# A nanobody against a muconolactone isomerase domain

A phenylalanine sits on a helix of the target, among leucines, alanines and a proline, at the site this nanobody covers. The target is a muconolactone isomerase domain-containing protein from Bacteroidota, and the sequence may represent just one domain.

Target sequence: MKRIIVDIVSNLDAIPNLQDLLPLEFAASLALKEKGVLENLFTKEDRMGAVLIFQDLELEQAKDAVSKLPLFDYFEKVEYFEVSKHF

Starting nanobody: QVQLQESGGGLVQAGGSLRLSCAASGNIDSIFIMGWYRQAPGKERELVASIILNLATNYADSVKGRFTISRDNAKNTVYLQMNSLKPEDTAVYYCAAKRLSPEVNTLKNEDDVDYWGQGTQVTVSS

The two are predicted to dock like this:
Amino acid sequence: MKRIIVDIVSNLDAIPNLQDLLPLEFAASLALKEKGVLENLFTKEDRMGAVLIFQDLELEQAKDAVSKLPLFDYFEKVEYFEVSKHF
Amino acid sequence: QVQLQESGGGLVQAGGSLRLSCAASGNIDSIFIMGWYRQAPGKERELVASIILNLATNYADSVKGRFTISRDNAKNTVYLQMNSLKPEDTAVYYCAAKRLSPEVNTLKNEDDVDYWGQGTQVTVSS
Repeated sequence: MKRIIVDIVSNLDAIPNLQDLLPLEFAASLALKEKGVLENLFTKEDRMGAVLIFQDLELEQAKDAVSKLPLFDYFEKVEYFEVSKHF
Repeated sequence: QVQLQESGGGLVQAGGSLRLSCAASGNIDSIFIMGWYRQAPGKERELVASIILNLATNYADSVKGRFTISRDNAKNTVYLQMNSLKPEDTAVYYCAAKRLSPEVNTLKNEDDVDYWGQGTQVTVSS
């Protein structure tokens, strides 16, 4: 089963008005989950970003979805890994 | 299906400190925002502090610099450290929680709160 893992590097402590933006970011992520394309969202314990797991879409579609996230302009680095899920 | 249990209230002299705790239990998987409201005698309930997950905090102007909210994700427990307490801080303090929603994700309006605790009394004597 194909997945796309997205590793997002961002410094949450450097984001102005995080309390206003974070609800929008999570609402957008919930919408992707309800469409069936976002399997998991993780926030990093060191506050330096997030990990997303996409399913049922192509790499270009995953890049498009990430680029539309409310916090996208604050992402310092975004890496994509096409992987196979075995269990 | 979520229960919120406050603790840590009591009587304290002005200038003193208290730490409130609120433990969430039950079907807690989607609790997105937790926070504290307070209601003083003869006044409306007001939002004191809120925290989104353990990531972003917000405070009422009247408590900024004196109160600190924090959240332990593993225990689903929110804390309110209250320093430099004033008689004006005397109130019943209520734990509040909101589930993640595609539409409304705030504690700023009490009508949007999904779950309330029973309240804990804080009394600051002069």

All structures and binding outcomes here come from computation, and none is measured. Residues are numbered sequentially along each chain, without an antibody numbering scheme.

Substitutions are always in the nanobody, whose binding loops are CDR1, CDR2 and CDR3. Each candidate is compared with the working design, the best so far, and its substitutions carry forward only if it ranks higher.

## CDR2 and its neighbors

What does L55W do? In CDR2, L55 rests against target L22 and makes a backbone hydrogen bond to target R47.

Prediction: The candidate is a poorer predicted binder. Tryptophan reaches target L12, L22, T43 and R47, but the hydrogen bond is gone. The bulky ring may displace the loop, trading a well-placed polar contact for broader but less useful packing.

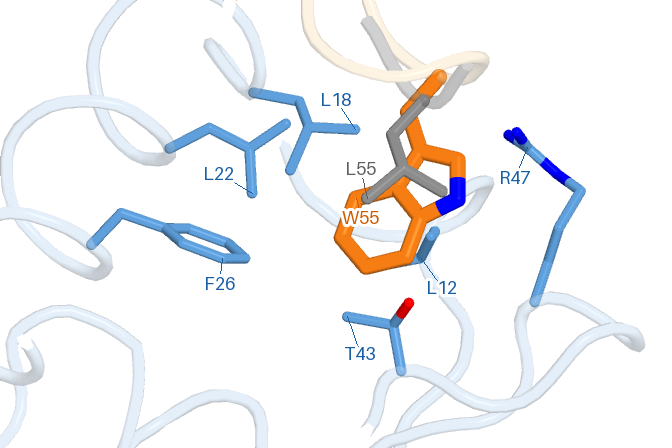
L55W with target L12, L22, T43 and R47, showing the old side chain in gray, the new one in orange and target residues in blue. These views use one predicted model apiece and draw its polar contacts as dashes; the description keeps to bonds found in a majority of the models.

How does L53V fare? L53, also in CDR2, lies against the target's phenylalanine, F26.

Prediction: It ranks far lower, and the complex cannot be placed with confidence. Valine is hydrophobic too, but it is shorter and branches next to the backbone, so it may fail to reach the ring.

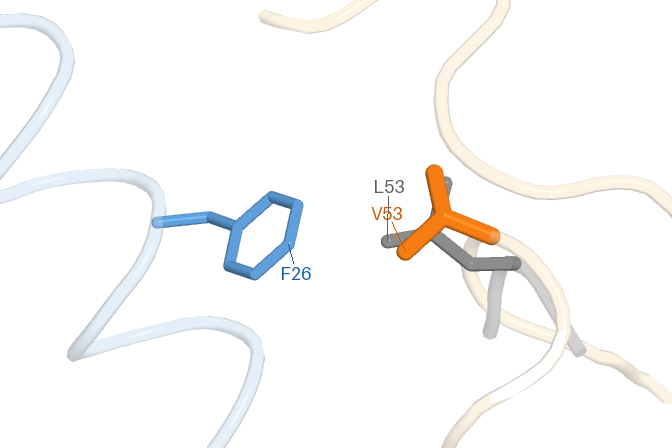
L53V beside target F26.

What follows from A56V+E103V? A56 in CDR2 touches target L18 and Q19, while E103 in CDR3 has no consistent contact.

Prediction: The predicted effect is neutral, and neither substitution is kept. V56 meets the same residues as alanine, and V103 finds no steady partner. Both could be unimportant here, or their effects could cancel.

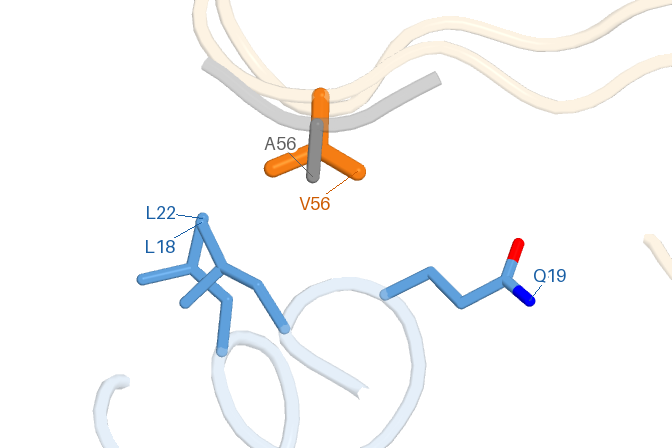
A56V with target L18, Q19 and L22.

## Around target P23, F26 and L30

What happens with F32K+T57D? F32 in CDR1 sits against target P23 and F26, and T57 in CDR2 only grazes target Q19.

Prediction: The pair is predicted to destabilize the complex severely, leaving no reliable binding arrangement. Putting charged lysine against two nonpolar rings is a plausible cause, although the aspartate may contribute.

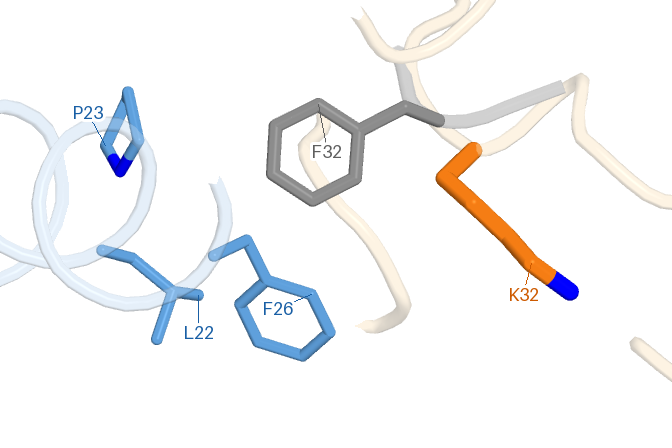
F32K, overlaid on the working design's pose, with target L22, P23 and F26.

What is the effect of L100M? In CDR3, L100 nestles against target F26 and L30.

Prediction: The predicted effect is negative. Methionine keeps both partners, so the contacts alone do not explain the drop. Its flexible, unbranched chain may fill the space less snugly than leucine.

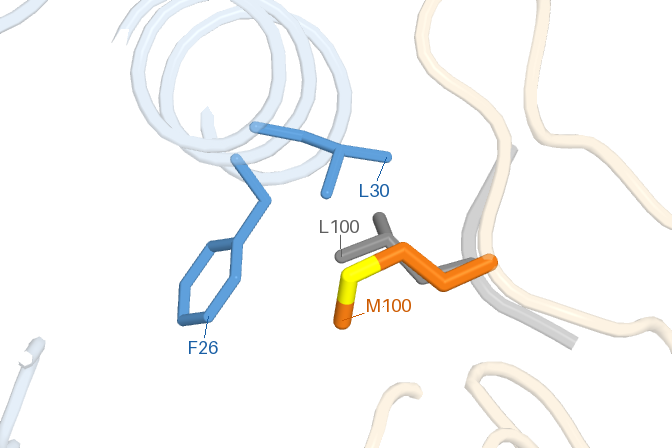
L100M with target F26 and L30.

How does F32H compare? It puts a different ring where F32 meets target P23 and F26.

Prediction: This candidate ranks lower. H32 holds no steady contact, and the surroundings shift: nanobody I52 exchanges target Q19 for F26, P102 reaches target A31, and N105 hydrogen-bonds to the backbone of target P23. These gains apparently cannot compensate for a smaller, more polar ring at position 32.

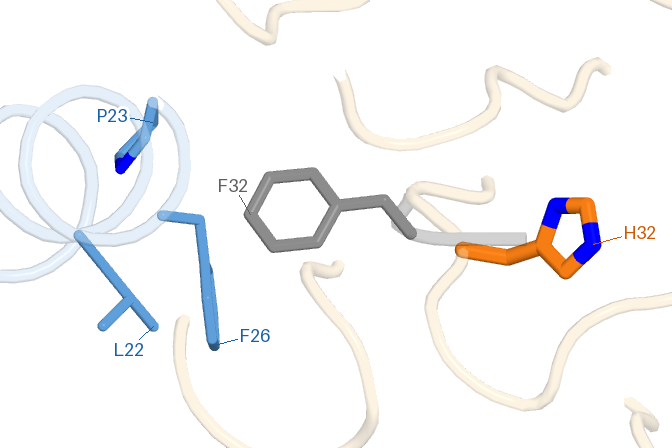
F32H with target L22, P23 and F26.

What does P102T change? P102 in CDR3 leans on target L30.

Prediction: The candidate is a better predicted binder, and P102T enters the working design. Threonine retains L30 and adds target A31. Removing proline's backbone constraint may let the loop settle along the helix, with threonine's methyl group suiting these nonpolar neighbors.

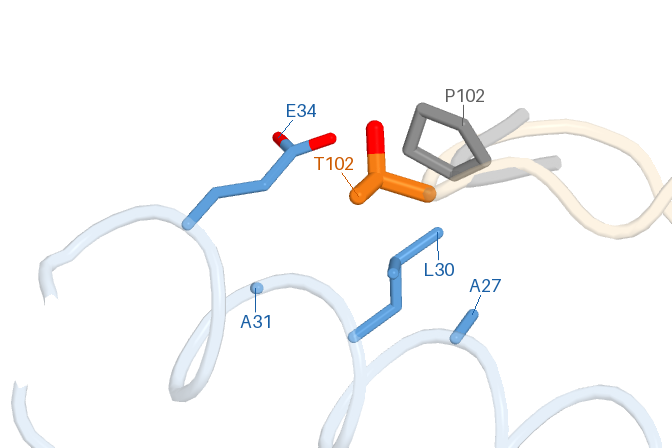
P102T with target A27, L30, A31 and E34.

## The edges of CDR2 and CDR3

What comes of N54L? This CDR2 asparagine makes a backbone hydrogen bond to target R47 in the starting model, but only brushes it in the working design.

Prediction: The ranking is essentially unchanged, so N54 stays. Leucine is just as marginal a contact for R47, while neighboring L55 gains target F26. The side chain at 54 probably lies too far from the target to matter much.

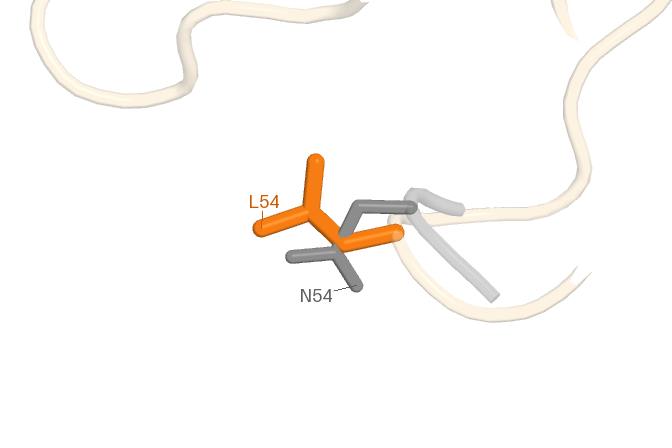
N54L, with no target residue close enough to be drawn.

What about S101G+K108G in CDR3? S101 lightly touches target A27 and L30, and K108 forms a salt bridge with target D20.

Prediction: The pair is predicted to destabilize the complex. G101 keeps the faint contacts, but G108 loses hold of the target. The missing charge pair is a likely cost, and glycines may also loosen the loop. This candidate cannot separate the two substitutions.

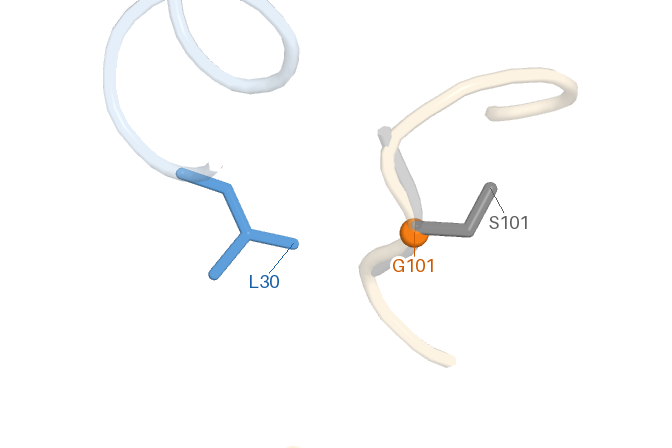
S101G beside target L30.

How does A56V behave alone? A56 still contacts target L18 and Q19, and the working design now carries T102.

Prediction: The predicted effect is positive, and V56 is kept. Valine has the same partners and may cover them more fully with its extra methyl groups, although nanobody N105 loses its packing against target P23. The earlier neutral result could reflect either the accompanying E103V or the proline then at 102.

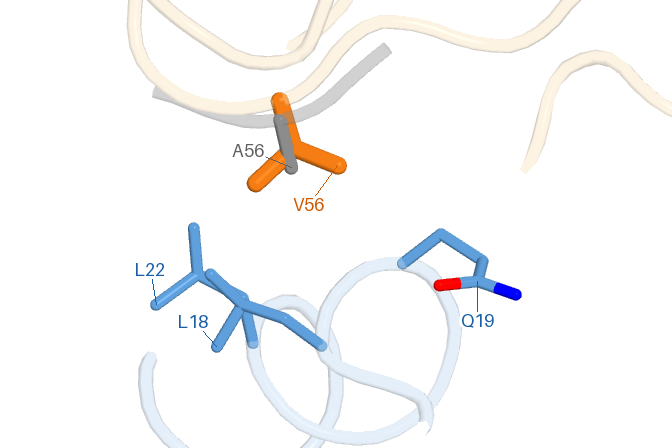
A56V with target L18, Q19 and L22.

## The helix face from Q19 to L30

What does F32Y do? It adds a hydroxyl to the ring that contacts target P23 and F26.

Prediction: The candidate is a much poorer predicted binder. Tyrosine stays on F26 but loses P23. The hydroxyl may be hard to accommodate in this nonpolar spot, pushing the ring out of place. Together with histidine, this suggests that being aromatic is not enough.

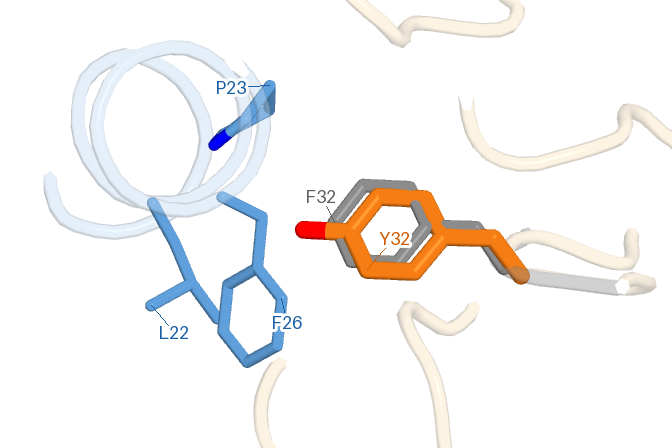
F32Y with target L22, P23 and F26.

What results from I52L+E103L? I52 in CDR2 lies against target Q19 and P23, while E103 now skims target A27.

Prediction: The pair ranks much lower. L52 keeps P23 but loses Q19, and L103 remains a glancing contact for A27. Isoleucine's branching may fit this part of the helix better, but the loss cannot be assigned to either substitution alone.

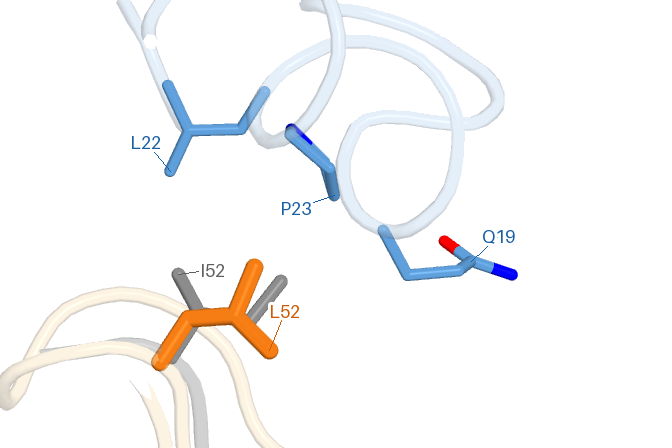
I52L with target Q19, L22 and P23.

How does S101L fare? S101 makes only slight contact with target A27 and L30.

Prediction: The predicted effect is strongly negative. Leucine touches the same residues just as lightly, so the contacts offer no explanation. Serine may support a local loop shape that a bulky side chain disturbs.

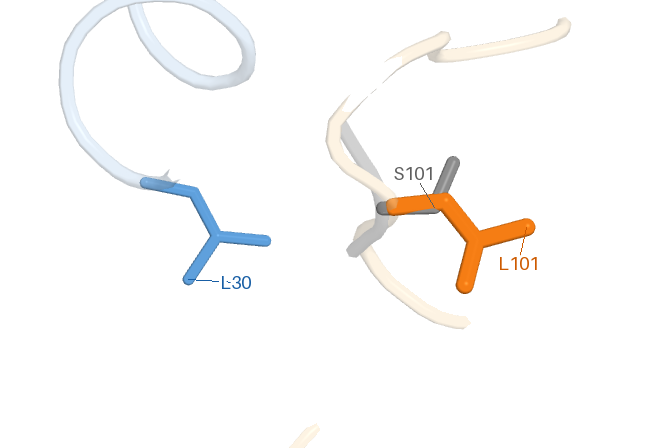
S101L beside target L30.

And S101K? The same serine, at the fringe of target A27 and L30, becomes long and positively charged.

Prediction: This candidate ranks lower, a milder setback than with leucine. Lysine also gains no firm contact. Its flexibility could make it easier to accommodate, while still failing to replace whatever serine does for the loop.

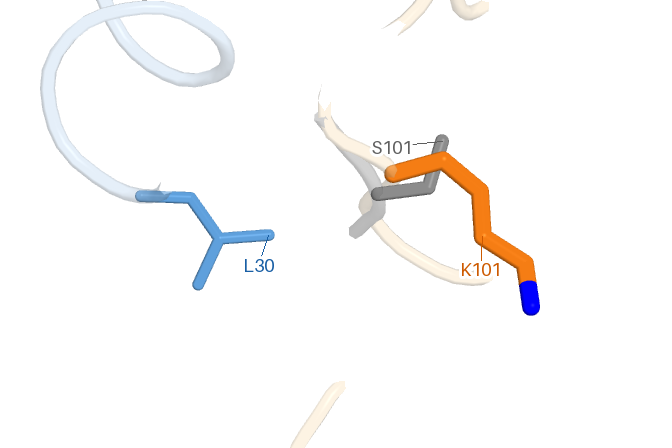
S101K beside target L30.

## CDR1 and CDR3

What is the effect of D29E? D29 in CDR1 has no lasting contact with the target.

Prediction: Predicted binding stays about the same, and D29 is retained. Glutamate finds no steady partner either. Lengthening a side chain while keeping its charge probably matters little away from the interface.

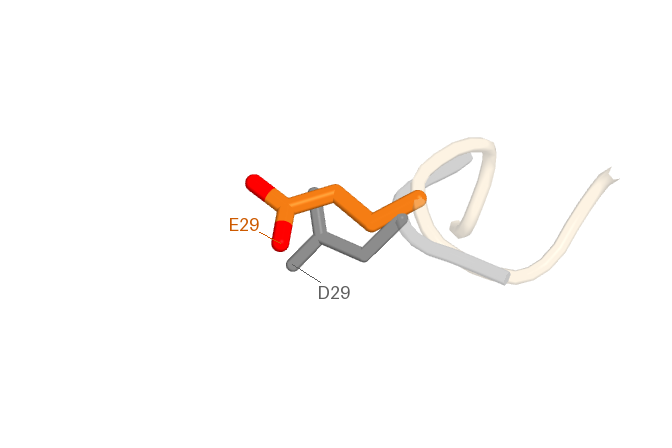
D29E, with no target residue near enough to be shown.

What happens with L100I? The leucine against target F26 and L30 is exchanged for its isomer.

Prediction: The substitution is predicted to destabilize the complex greatly. Isoleucine contacts both residues, so the list of partners does not account for the result. Branching closer to the backbone may spoil the fit or strain the loop. As with methionine, similar size and hydrophobicity seem insufficient.

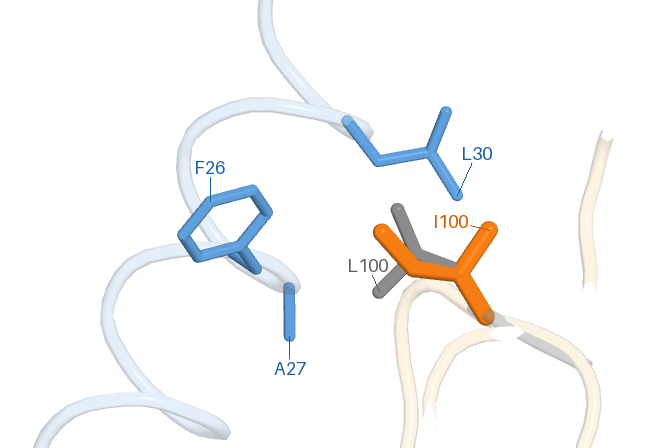
L100I with target F26, A27 and L30.

How does F32L+L100A compare? Both original residues touch target F26, with F32 also on P23 and L100 also on L30.

Prediction: The candidate is a far poorer predicted binder. L32 keeps both partners, A100 keeps F26 but loses L30, and nanobody N105 regains target P23. Shrinking both side chains probably leaves F26 poorly enclosed, though their separate shares of the loss are unknown.

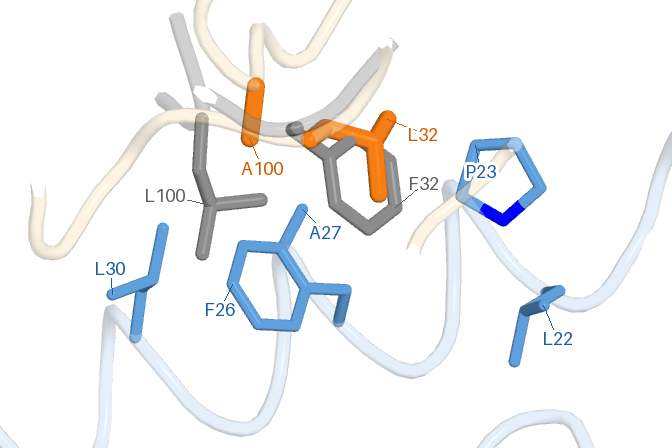
F32L+L100A with target L22, P23, F26, A27 and L30.

## Target P23 and its surroundings

What follows from T57S+N105A? T57 now has no regular target contact, and N105 in CDR3 just brushes target P23 and A27.

Prediction: The pair is predicted to stabilize the complex, and both substitutions join the working design. S57 makes no steady contact and A105 only grazes P23, but nanobody V104 now packs against target P23 and L24. A smaller residue at 105 may let its neighbor approach the helix, though neither substitution is tested alone.

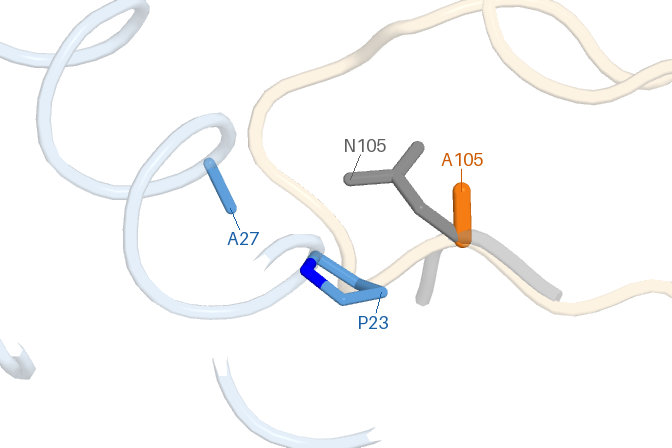
N105A with target P23 and A27.

What does F32S+L55K do? F32 covers target P23 and F26, while L55 contacts target L22 and hydrogen-bonds through the backbone to target R47.

Prediction: The predicted effect is strongly negative, and the model gives no dependable placement of the nanobody. Serine removes a large nonpolar surface, and lysine brings a positive charge near R47. Either change, or both, could be responsible.

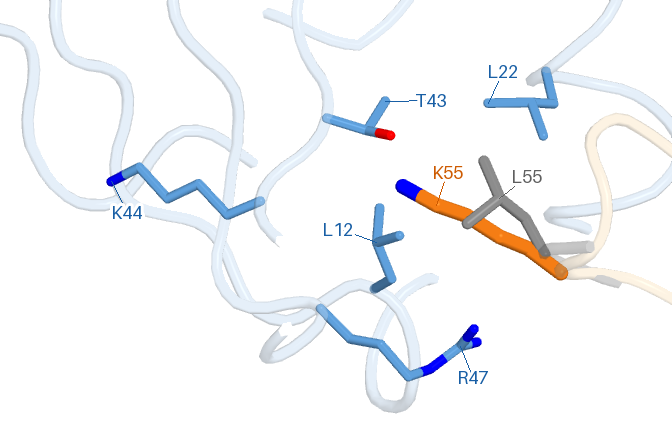
L55K, overlaid on the working design's pose, with target L12, L22, T43, K44 and R47.

## The resulting complex

The best design overall carries A56V+T57S+P102T+N105A. It ranks far higher than the starting nanobody, and its interface is predicted with confidence.

Final nanobody: QVQLQESGGGLVQAGGSLRLSCAASGNIDSIFIMGWYRQAPGKERELVASIILNLVSNYADSVKGRFTISRDNAKNTVYLQMNSLKPEDTAVYYCAAKRLSTEVATLKNEDDVDYWGQGTQVTVSS

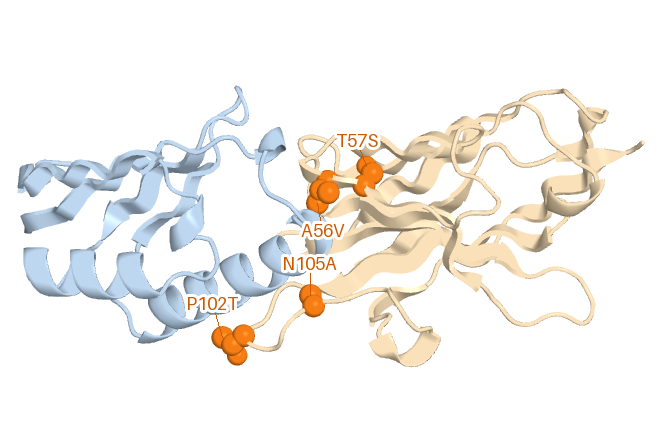
The whole final complex, with the target in pale blue, the nanobody in pale orange and side chains that differ from the start as orange spheres.

## What this target wants from a binder

The predictions favor closely fitted hydrophobic side chains around target F26. Nanobody F32 covers P23 and F26, L53 meets F26, and L100 bridges F26 and L30. Even conservative substitutions rank lower here: histidine or tyrosine at 32, valine at 53, and methionine or isoleucine at 100.

Along the rest of the helix, the models favor modest side chains: V56 against target L18 and Q19, T102 against L30 and A31, and V104 against P23 and L24. The V104 contacts appear with the small residues S57 and A105, whose benefit is seen only as a pair. I52 spans target Q19, L22 and P23, and is best retained on the available evidence.

Polar contacts complete the modelled interface. L55 combines packing on target L22 with a backbone hydrogen bond to R47, and K108 pairs its positive charge with target D20, although its contribution is never isolated. Serine is favored at 101 despite making little contact, while the substitutions tried at 29 and 54 make little difference.

The predictions argue against polar or charged groups at 32, larger side chains at 55 and 101, and altered branching at 53 and 100. On this surface, they favor the right shape over simply touching more of the target.